A methionine on one helix of the target lies beneath a cluster of oily binder side chains, with arginines and a histidine close by. The target is a Myb-like domain-containing protein from Chlamydomonadales, possibly a single domain of it, and its partner is a 67-residue minibinder.

Target sequence: MLNHDGSINQDFFKPKRIVVLQPRSKWGPQQREALYKGLEVHGVGKWREIAADFLRGGKWDDTAVRMHAARLIGSQNLARYVGWKGDKATVEAEYAKNKAIGETTGCWKGGMLVDDCNGTLRKYLQAQGITQAAAR

Starting binder: GGPMSEYDFFFFMQTNYFDYLKEIVRRENPELGRRMEQEDDDEPSDEAFDYLIEIIRRLYRLYRRAQ

Folding the sequences together gives this model.
């Protein structure tokens, strides 16, 4: 209860903080950087591993990590990227490539390439000989 | 067919109902809603995007109950 100098030992009265000791984390620059590292280490598709290894203690499960990764890459459809690994610069370059494609085709929504039911994006990529990043 | 996955539902809502989602943000979080009005709809901030995920998760629970 008391320190040996007679002062109050604050650790004795420090309650176990059952109420959130910090506000629930919001997705910000730290989480964005962690996701880049997760994509470099684990690659697209290993969402549980990325969350466990790089986004510990956050509210973000595998589905949320996948949604944020789609935004970083700039593509709603991540099937084209399964197994792809890239460092931050590589991911940013892919985003820029996808944004340019999206602005040209009109297939750009919410910061991502989107597929429509008519295959507009797929047809454009084939016609231009453009390859999105692919698994090695 | 079964119901959409949460991931597919998220992008269905974002693609087809983005104005509706922004209206929910305006009502629930007026400060963020105001900032989103100044943003490019095609480049939401990290905070805005994460907030939309939370809204869509709530809507997904309603969607699943209706299935």
């Amino acid at each position: 209860m008391l320190n040996h100098d007679g002062s109050i030992n604050q650790d004795f009265f420090k309650p176990k903080r059952i109420v959130v000791l910090q506000p629930r984390s919001k997705w910000g620059p730290q989480q964005r950087e962690a996701l880049y590292k997760g994509l470099e280490v684990h690659g697209v598709g290993k969402w549980r591993e990325i969350a466990a290894d790089f986004l510990r203690g956050g509210k973000w499960d595998d589905t949320a990590v996948r949604m944020h990764a789609a935004r970083l890459i700039g593509s709603q459809n991540l099937a084209r990227y399964v197994g792809w690994k890239g460092d931050k610069a590589t991911v940013e370059a892919e985003y820029a490539k996808n944004k340019a494609i999206g602005e040209t085709t009109g297939c750009w929504k919410g910061g991502m390439l989107v597929d429509d039911c008519n295959g507009t994006l797929r047809k454009y990529l084939q016609a231009q000989g453009i390859t999105q990043a692919a698994a090695r | 067919g079964g119901p959409m996955s949460e991931y597919d539902f998220f992008f269905f809502m974002q693609t087809n109902y983005f104005d509706y989602l922004k209206e929910i943000v305006r009502r629930e979080n007026p400060e963020l809603g105001r900032r989103m009005e100044q943003e490019d709809d095609d480049e939401p901030s990290d905070e805005a995007f994460d907030y939309l995920i939370e809204i869509i998760r709530r809507l997904y629970r309603l969607y699943r109950r209706a299935q």

That methionine is M67. The binder reaches it with Y7 and F10 from helix 1 and with F49 and I53 from helix 3, while an acidic binder loop runs past target R71, Y95 and W108. Every structure and binding verdict here comes from computation, not experiment. Each design mutates the baseline, meaning the best binder so far.

## Design 1: Helix 1 and the acidic loop

Changing Y to K at position 7, D to N at position 42 and E to D at position 43 is predicted to weaken binding. Binder Y7 rested against target R66 and M67 and hydrogen-bonded to the Q76 backbone, whereas lysine only grazes R66. The shorter D43 gives up a hydrogen bond to target Y95 and a salt bridge to K99. Losses at either site could contribute.

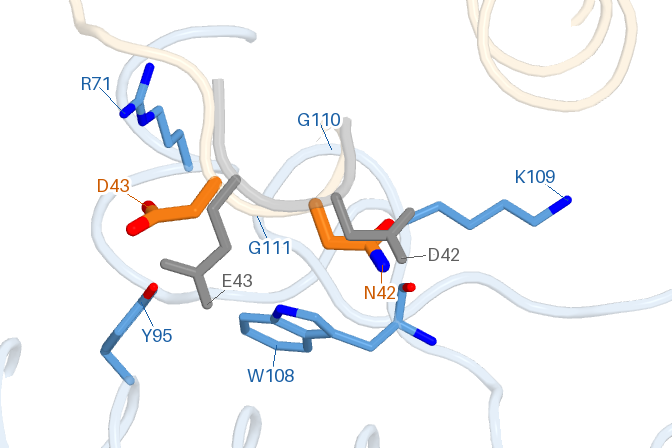
D to N at position 42 and E to D at position 43 near target R71, Y95 and W108, with the old binder overlaid on the new pose (old side chains gray, new orange, target blue). Only one of the repeated predictions is pictured each time, with dashes for its possible hydrogen bonds; the text follows the consensus of the predictions, so the two can differ.

## Design 2: Positions 10, 45 and 49

F to Y at position 10, S to D at position 45 and F to I at position 49 are together expected to reduce affinity sharply. The binder can no longer be placed reliably. Its phenylalanines both covered target M67, and F49 also reached H68, R71 and M112, a spread that isoleucine may be too small to span.

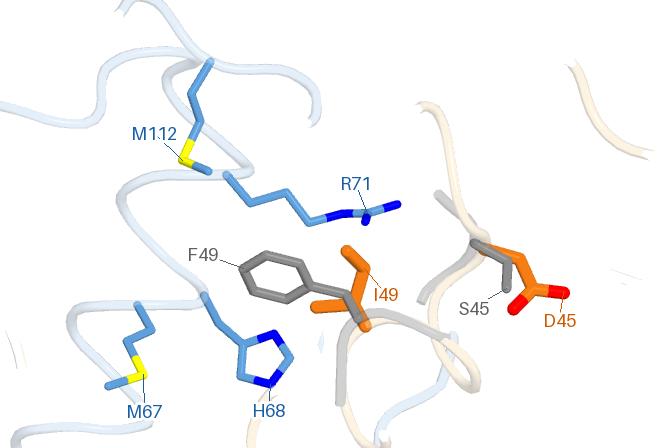
F to I at position 49 and S to D at position 45, overlaid on the earlier pose beside target M67, H68, R71 and M112.

## Design 3: Leucine in the loop

A single mutation, E to L at position 43, is predicted to strengthen binding. The glutamate's polar links to target Y95 and K99 give way to leucine lying against Y95. An exposed salt bridge competes with water, so nonpolar contact may be worth more in this setting. L43 joins the baseline.

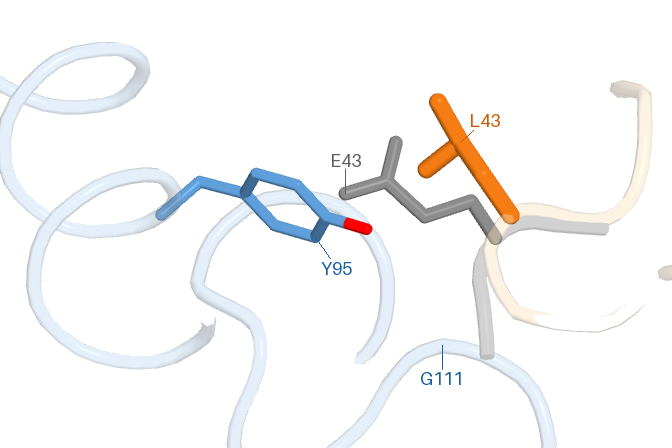
E to L at position 43 near target Y95 and G111, with the old binder overlaid on the new pose.

## Design 4: A hydroxyl and a charge

With Y to F at position 7 and E to R at position 54, predicted binding is essentially unchanged. Binder F7 loses the hydrogen bond to target Q76 but stays against R66 and M67, hinting that the ring matters more than its hydroxyl. On helix 3, R54 leaves target R24 and skims the stretch around S25. The baseline stays.

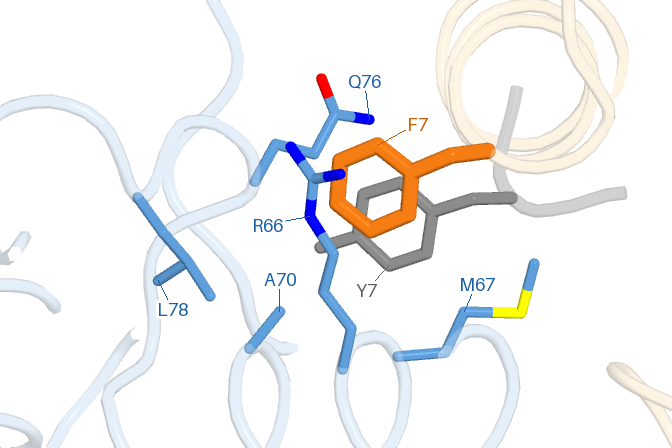
Y to F at position 7 beside target R66, M67 and Q76.

## Design 5: Positions 12, 45 and 50

This design combines F to I at position 12, S to K at position 45 and D to T at position 50, and is predicted to weaken binding greatly. No dependable arrangement emerges. Binder D50 had touched target W27 and hydrogen-bonded to H68, which threonine may not reproduce, and K45 would bring positive charge toward target R71.

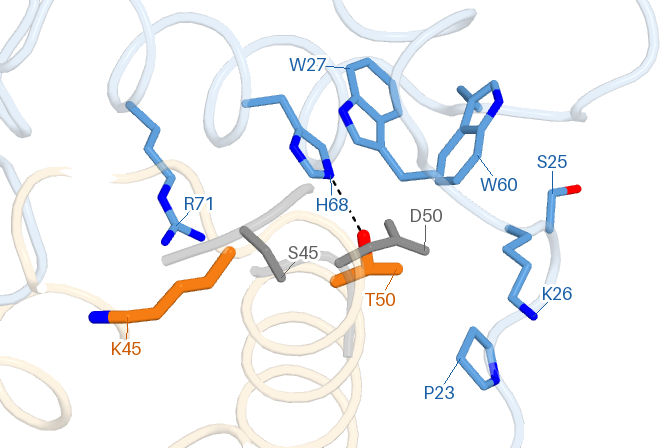
D to T at position 50 and S to K at position 45, with target W27, W60, H68 and R71.

## Design 6: Histidine on helix 1

Mutating N to H at position 16 leaves expected affinity about level. Neither side chain holds a steady contact with the target, which likely explains the indifference. The baseline keeps N16.

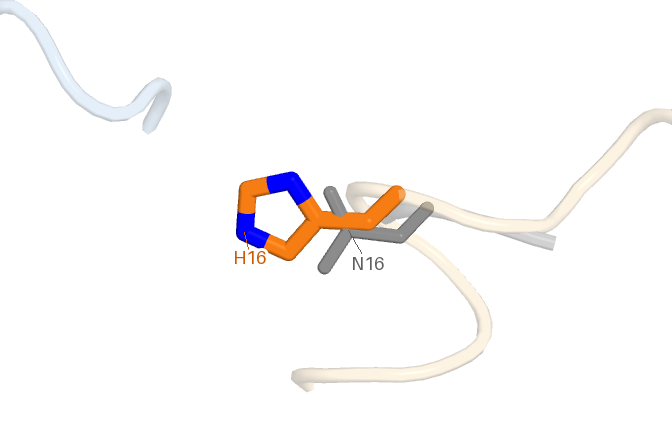
N to H at position 16, with no target residue near enough to draw.

## Design 7: Charges on helices 1 and 3

F to E at position 11, paired with A to R at position 66, is expected to enhance affinity. Binder E11 stays against target Q76 and adds a hydrogen bond to it through its own backbone. Near the binder's end, the long R66 reaches target F12, where alanine had no lasting contact. This comparison cannot divide the credit, and both mutations enter the baseline.

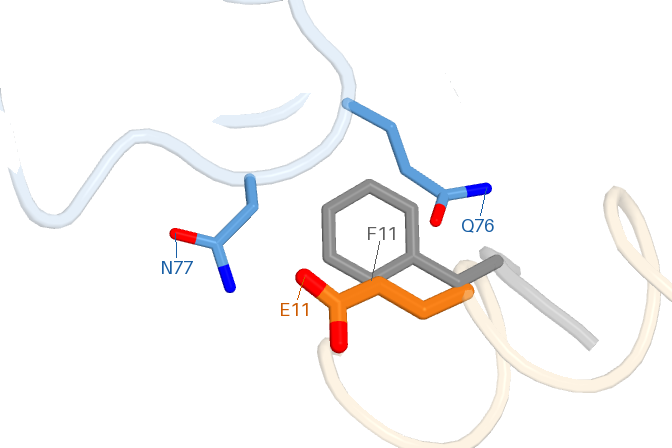
F to E at position 11 beside target Q76 and N77.

## Design 8: Positions 12, 51 and 66

Making F to Q at position 12, Y to F at position 51 and R to A at position 66 is predicted to weaken binding substantially. Binder Q12 now meets target S7 and I8, F51 meets V20, and A66 meets M1 and F12. Meanwhile binder Q14 lets go of target K109 and M112, so the new contacts may reflect a less favorable seating.

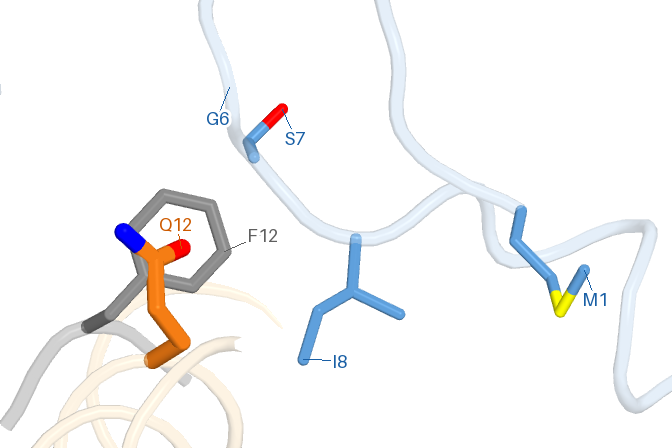
F to Q at position 12 near target M1, S7 and I8.

## Design 9: More positive charge

E to Q at position 6, L to K at position 43 and S to R at position 45 are expected to reduce affinity by a wide margin. Binder Q6 removes a like-charge pairing with target D61, and K43 hydrogen-bonds to Y95. But K43 and R45 put positive charge in a loop facing target R71, a plausible source of repulsion. Binder Q14 again loses target K109 and M112.

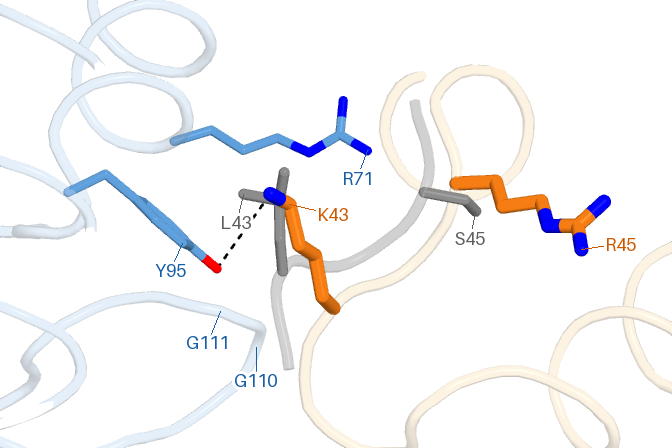
L to K at position 43 and S to R at position 45 near target R71, Y95 and G111.

## Design 10: Methionine on helix 3

Swapping L to M at position 59 makes little difference to predicted binding. Leucine leaned on target F12 and F13, while the more flexible methionine finds no steady partner, so this contact seems dispensable. L59 remains.

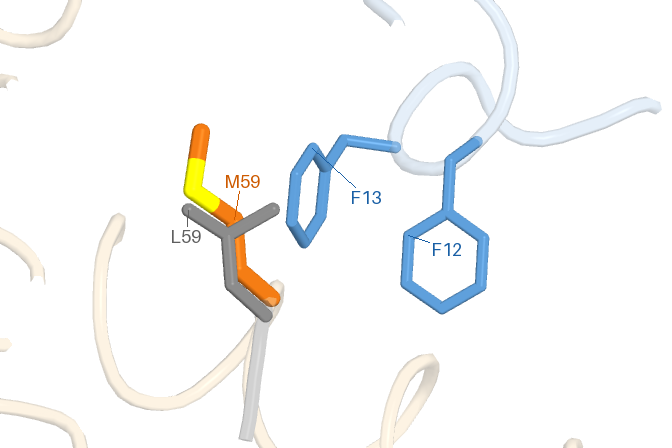
L to M at position 59 with target F12 and F13.

## Design 11: Positions 17, 18 and 40

Together, Y to F at position 17, F to E at position 18 and D to E at position 40 are predicted to weaken binding markedly. The binder's F18 ring lay along target K109 and G110, which glutamate hardly reaches despite its complementary charge. Binder F17 keeps target I8 but loses L2, and E40 has no steady partner. Lost nonpolar contact is one reasonable explanation.

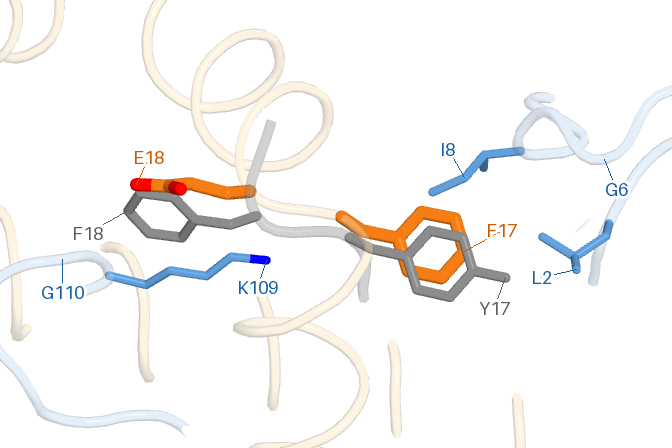
Y to F at position 17 and F to E at position 18, with target L2, I8, K109 and G110.

## Design 12: Two shorter side chains

Trimming E to D at position 11 and E to A at position 54 is expected to reduce affinity. Binder D11 gains a salt bridge to target R66, but A54 forfeits one to R24. Binder Y7 also slips off target M67 and Q76, so the new ion pair apparently fails to cover the losses.

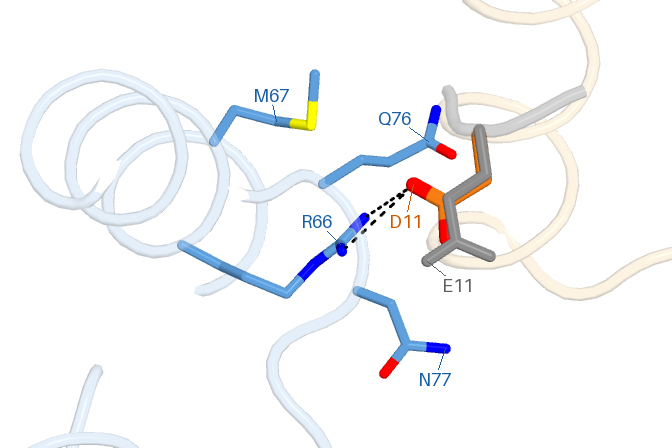
E to D at position 11 beside target R66, M67 and Q76.

## Design 13: Position 11 alone

Reverting E to F at position 11 is predicted to weaken binding. The ring keeps the contacts with target Q76 and adds M67, A70 and M112, so the contacts do not explain the result. This isolated change does show that the predictions prefer glutamate here, perhaps because it suits the positive charge around target R66.

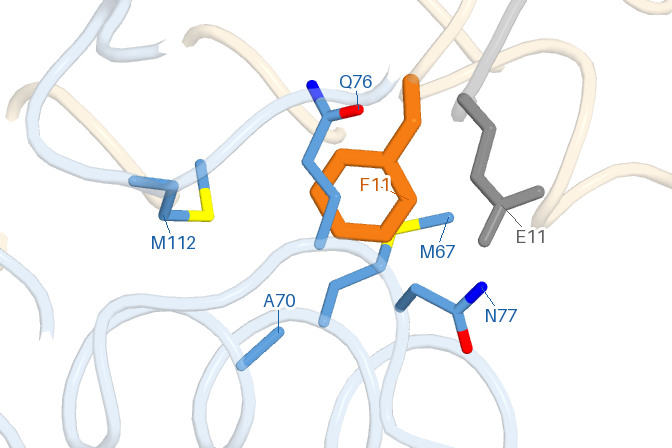
E to F at position 11 among target M67, A70, Q76 and M112.

## Design 14: Along helix 3

D to E at position 46, I to E at position 53 and E to K at position 54 are expected to reduce affinity severely. The binder's placement becomes uncertain, leaving only the old contacts as clues. Binder D46 paired with target R32 and R71, I53 covered M67 and H68, and E54 paired with R24. A longer acid may fit poorly, a charge against methionine is costly to bury, and lysine may repel R24.

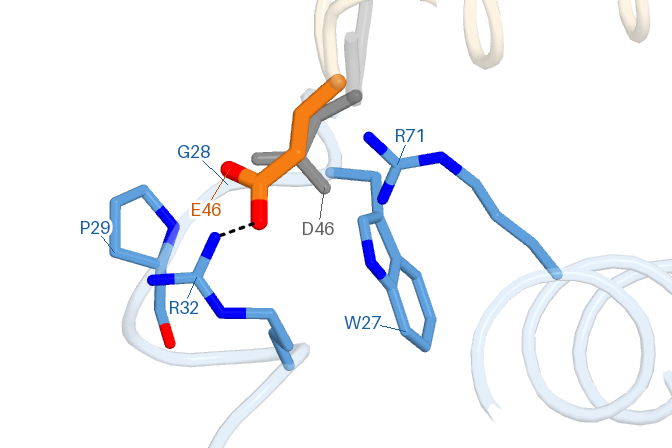
D to E at position 46 with target W27, R32 and R71.

## Design 15: Positions 41, 47 and 62

Introducing D to T at position 41, E to S at position 47 and L to F at position 62 is predicted to weaken binding considerably. The binder's loop loses the backbone hydrogen bond from position 41 to target W108, and the bulkier F62 meets target P15 instead of F12. Position 47 stays marginal to target W27. Contacts also change along helix 1, suggesting a broader shift.

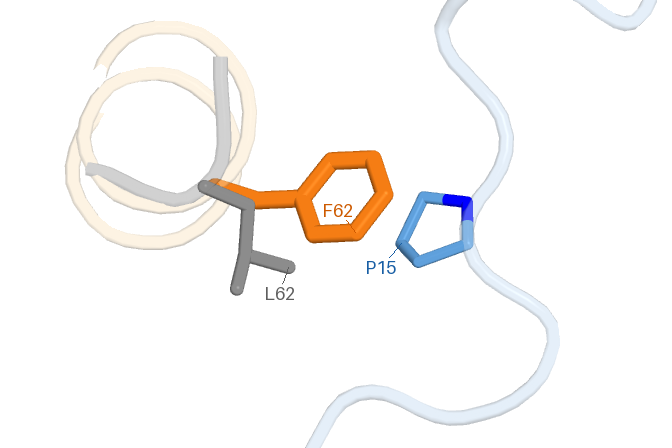
L to F at position 62 by target P15, with the old binder overlaid on the new pose.

## Design 16: Around target M67

The pairing of F to M at position 10 with I to Q at position 53 is expected to reduce affinity steeply. Both new side chains still touch target M67, but Q53 loses H68, and binder Q14 loses target K109 and M112. A flexible chain and a polar amide probably cover this patch less snugly than a ring and a branched hydrocarbon.

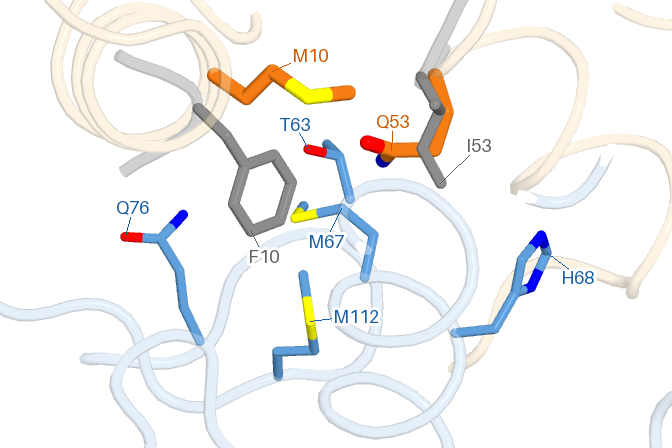
F to M at position 10 and I to Q at position 53 around target M67 and H68.

## Design 17: Positions 14, 43 and 54

Q to M at position 14, L to E at position 43 and E to R at position 54 are predicted to strengthen binding. Binder M14 trades glutamine's side-chain hydrogen bonds for close contact with target Q76, K109 and V114, and its backbone bonds to K109. Binder E43 regains its links to target Y95 and K99, while R54 exchanges the R24 salt bridge for a hydrogen bond to the S25 backbone.

All three join the baseline. M14 is a tempting explanation, since leucine earlier beat E43 and R54 appeared in a neutral design, but nothing isolates it.

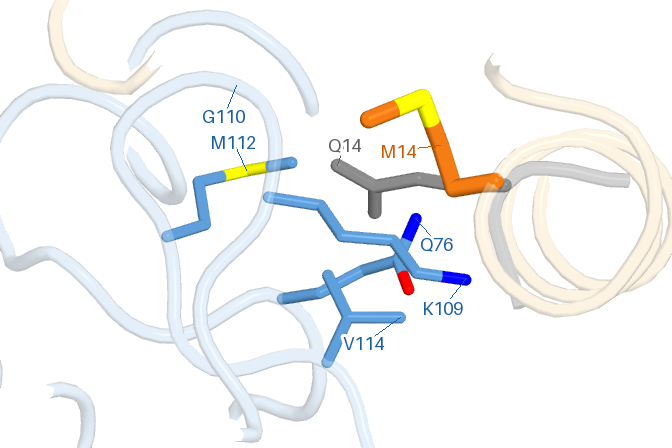
Q to M at position 14 among target Q76, K109, M112 and V114.

## Design 18: Positions 6, 12 and 50

Combining E to Q at position 6, F to Y at position 12 and D to K at position 50 is expected to reduce affinity drastically. The modelled complex is too uncertain to interpret. Binder E6 had touched target T63 and binder F12 was peripheral, but the likeliest cause is the charge reversal at D50, which sat against target W27 and hydrogen-bonded to H68.

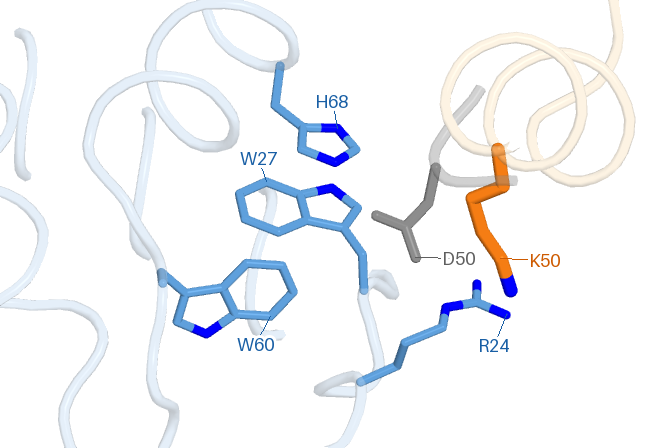
D to K at position 50 with target R24, W27, W60 and H68.

## What the target wants

Design 17 is the best overall and is predicted to bind far more strongly than the start. Its net mutations are F to E at position 11, Q to M at position 14, E to R at position 54 and A to R at position 66.

Final binder: GGPMSEYDFFEFMMTNYFDYLKEIVRRENPELGRRMEQEDDDEPSDEAFDYLIRIIRRLYRLYRRRQ

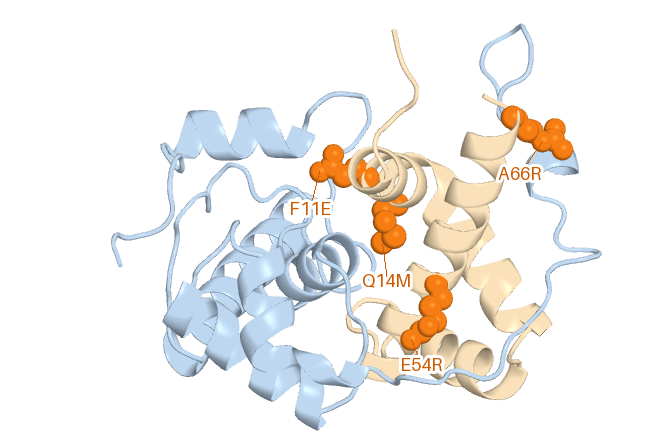
The final complex, with the target pale blue, the binder pale orange and side chains that differ from the start as orange spheres.

The predictions favor a nonpolar cover over target M67, made of aromatic rings at binder positions 7, 10 and 49 and isoleucine at 53. Beside it, they favor short acids at binder positions 46 and 50, facing target W27, R32 and H68, while binder R57, never varied, pairs with target D61. Near target Q76 and K109, the preferred binder has glutamate at 11, methionine at 14 and a ring at 18. Position 43 can meet target Y95 with leucine or glutamate, though leucine wins the direct comparison. Positions 16 and 59 tolerate the swaps tried.

The predictions disfavor positive charge at binder positions 43, 45 and 50, polar residues at 53, and removing the rings at 7, 10, 18 or 49. These warnings come from combined mutations, so they are firmer for each patch than for any single residue.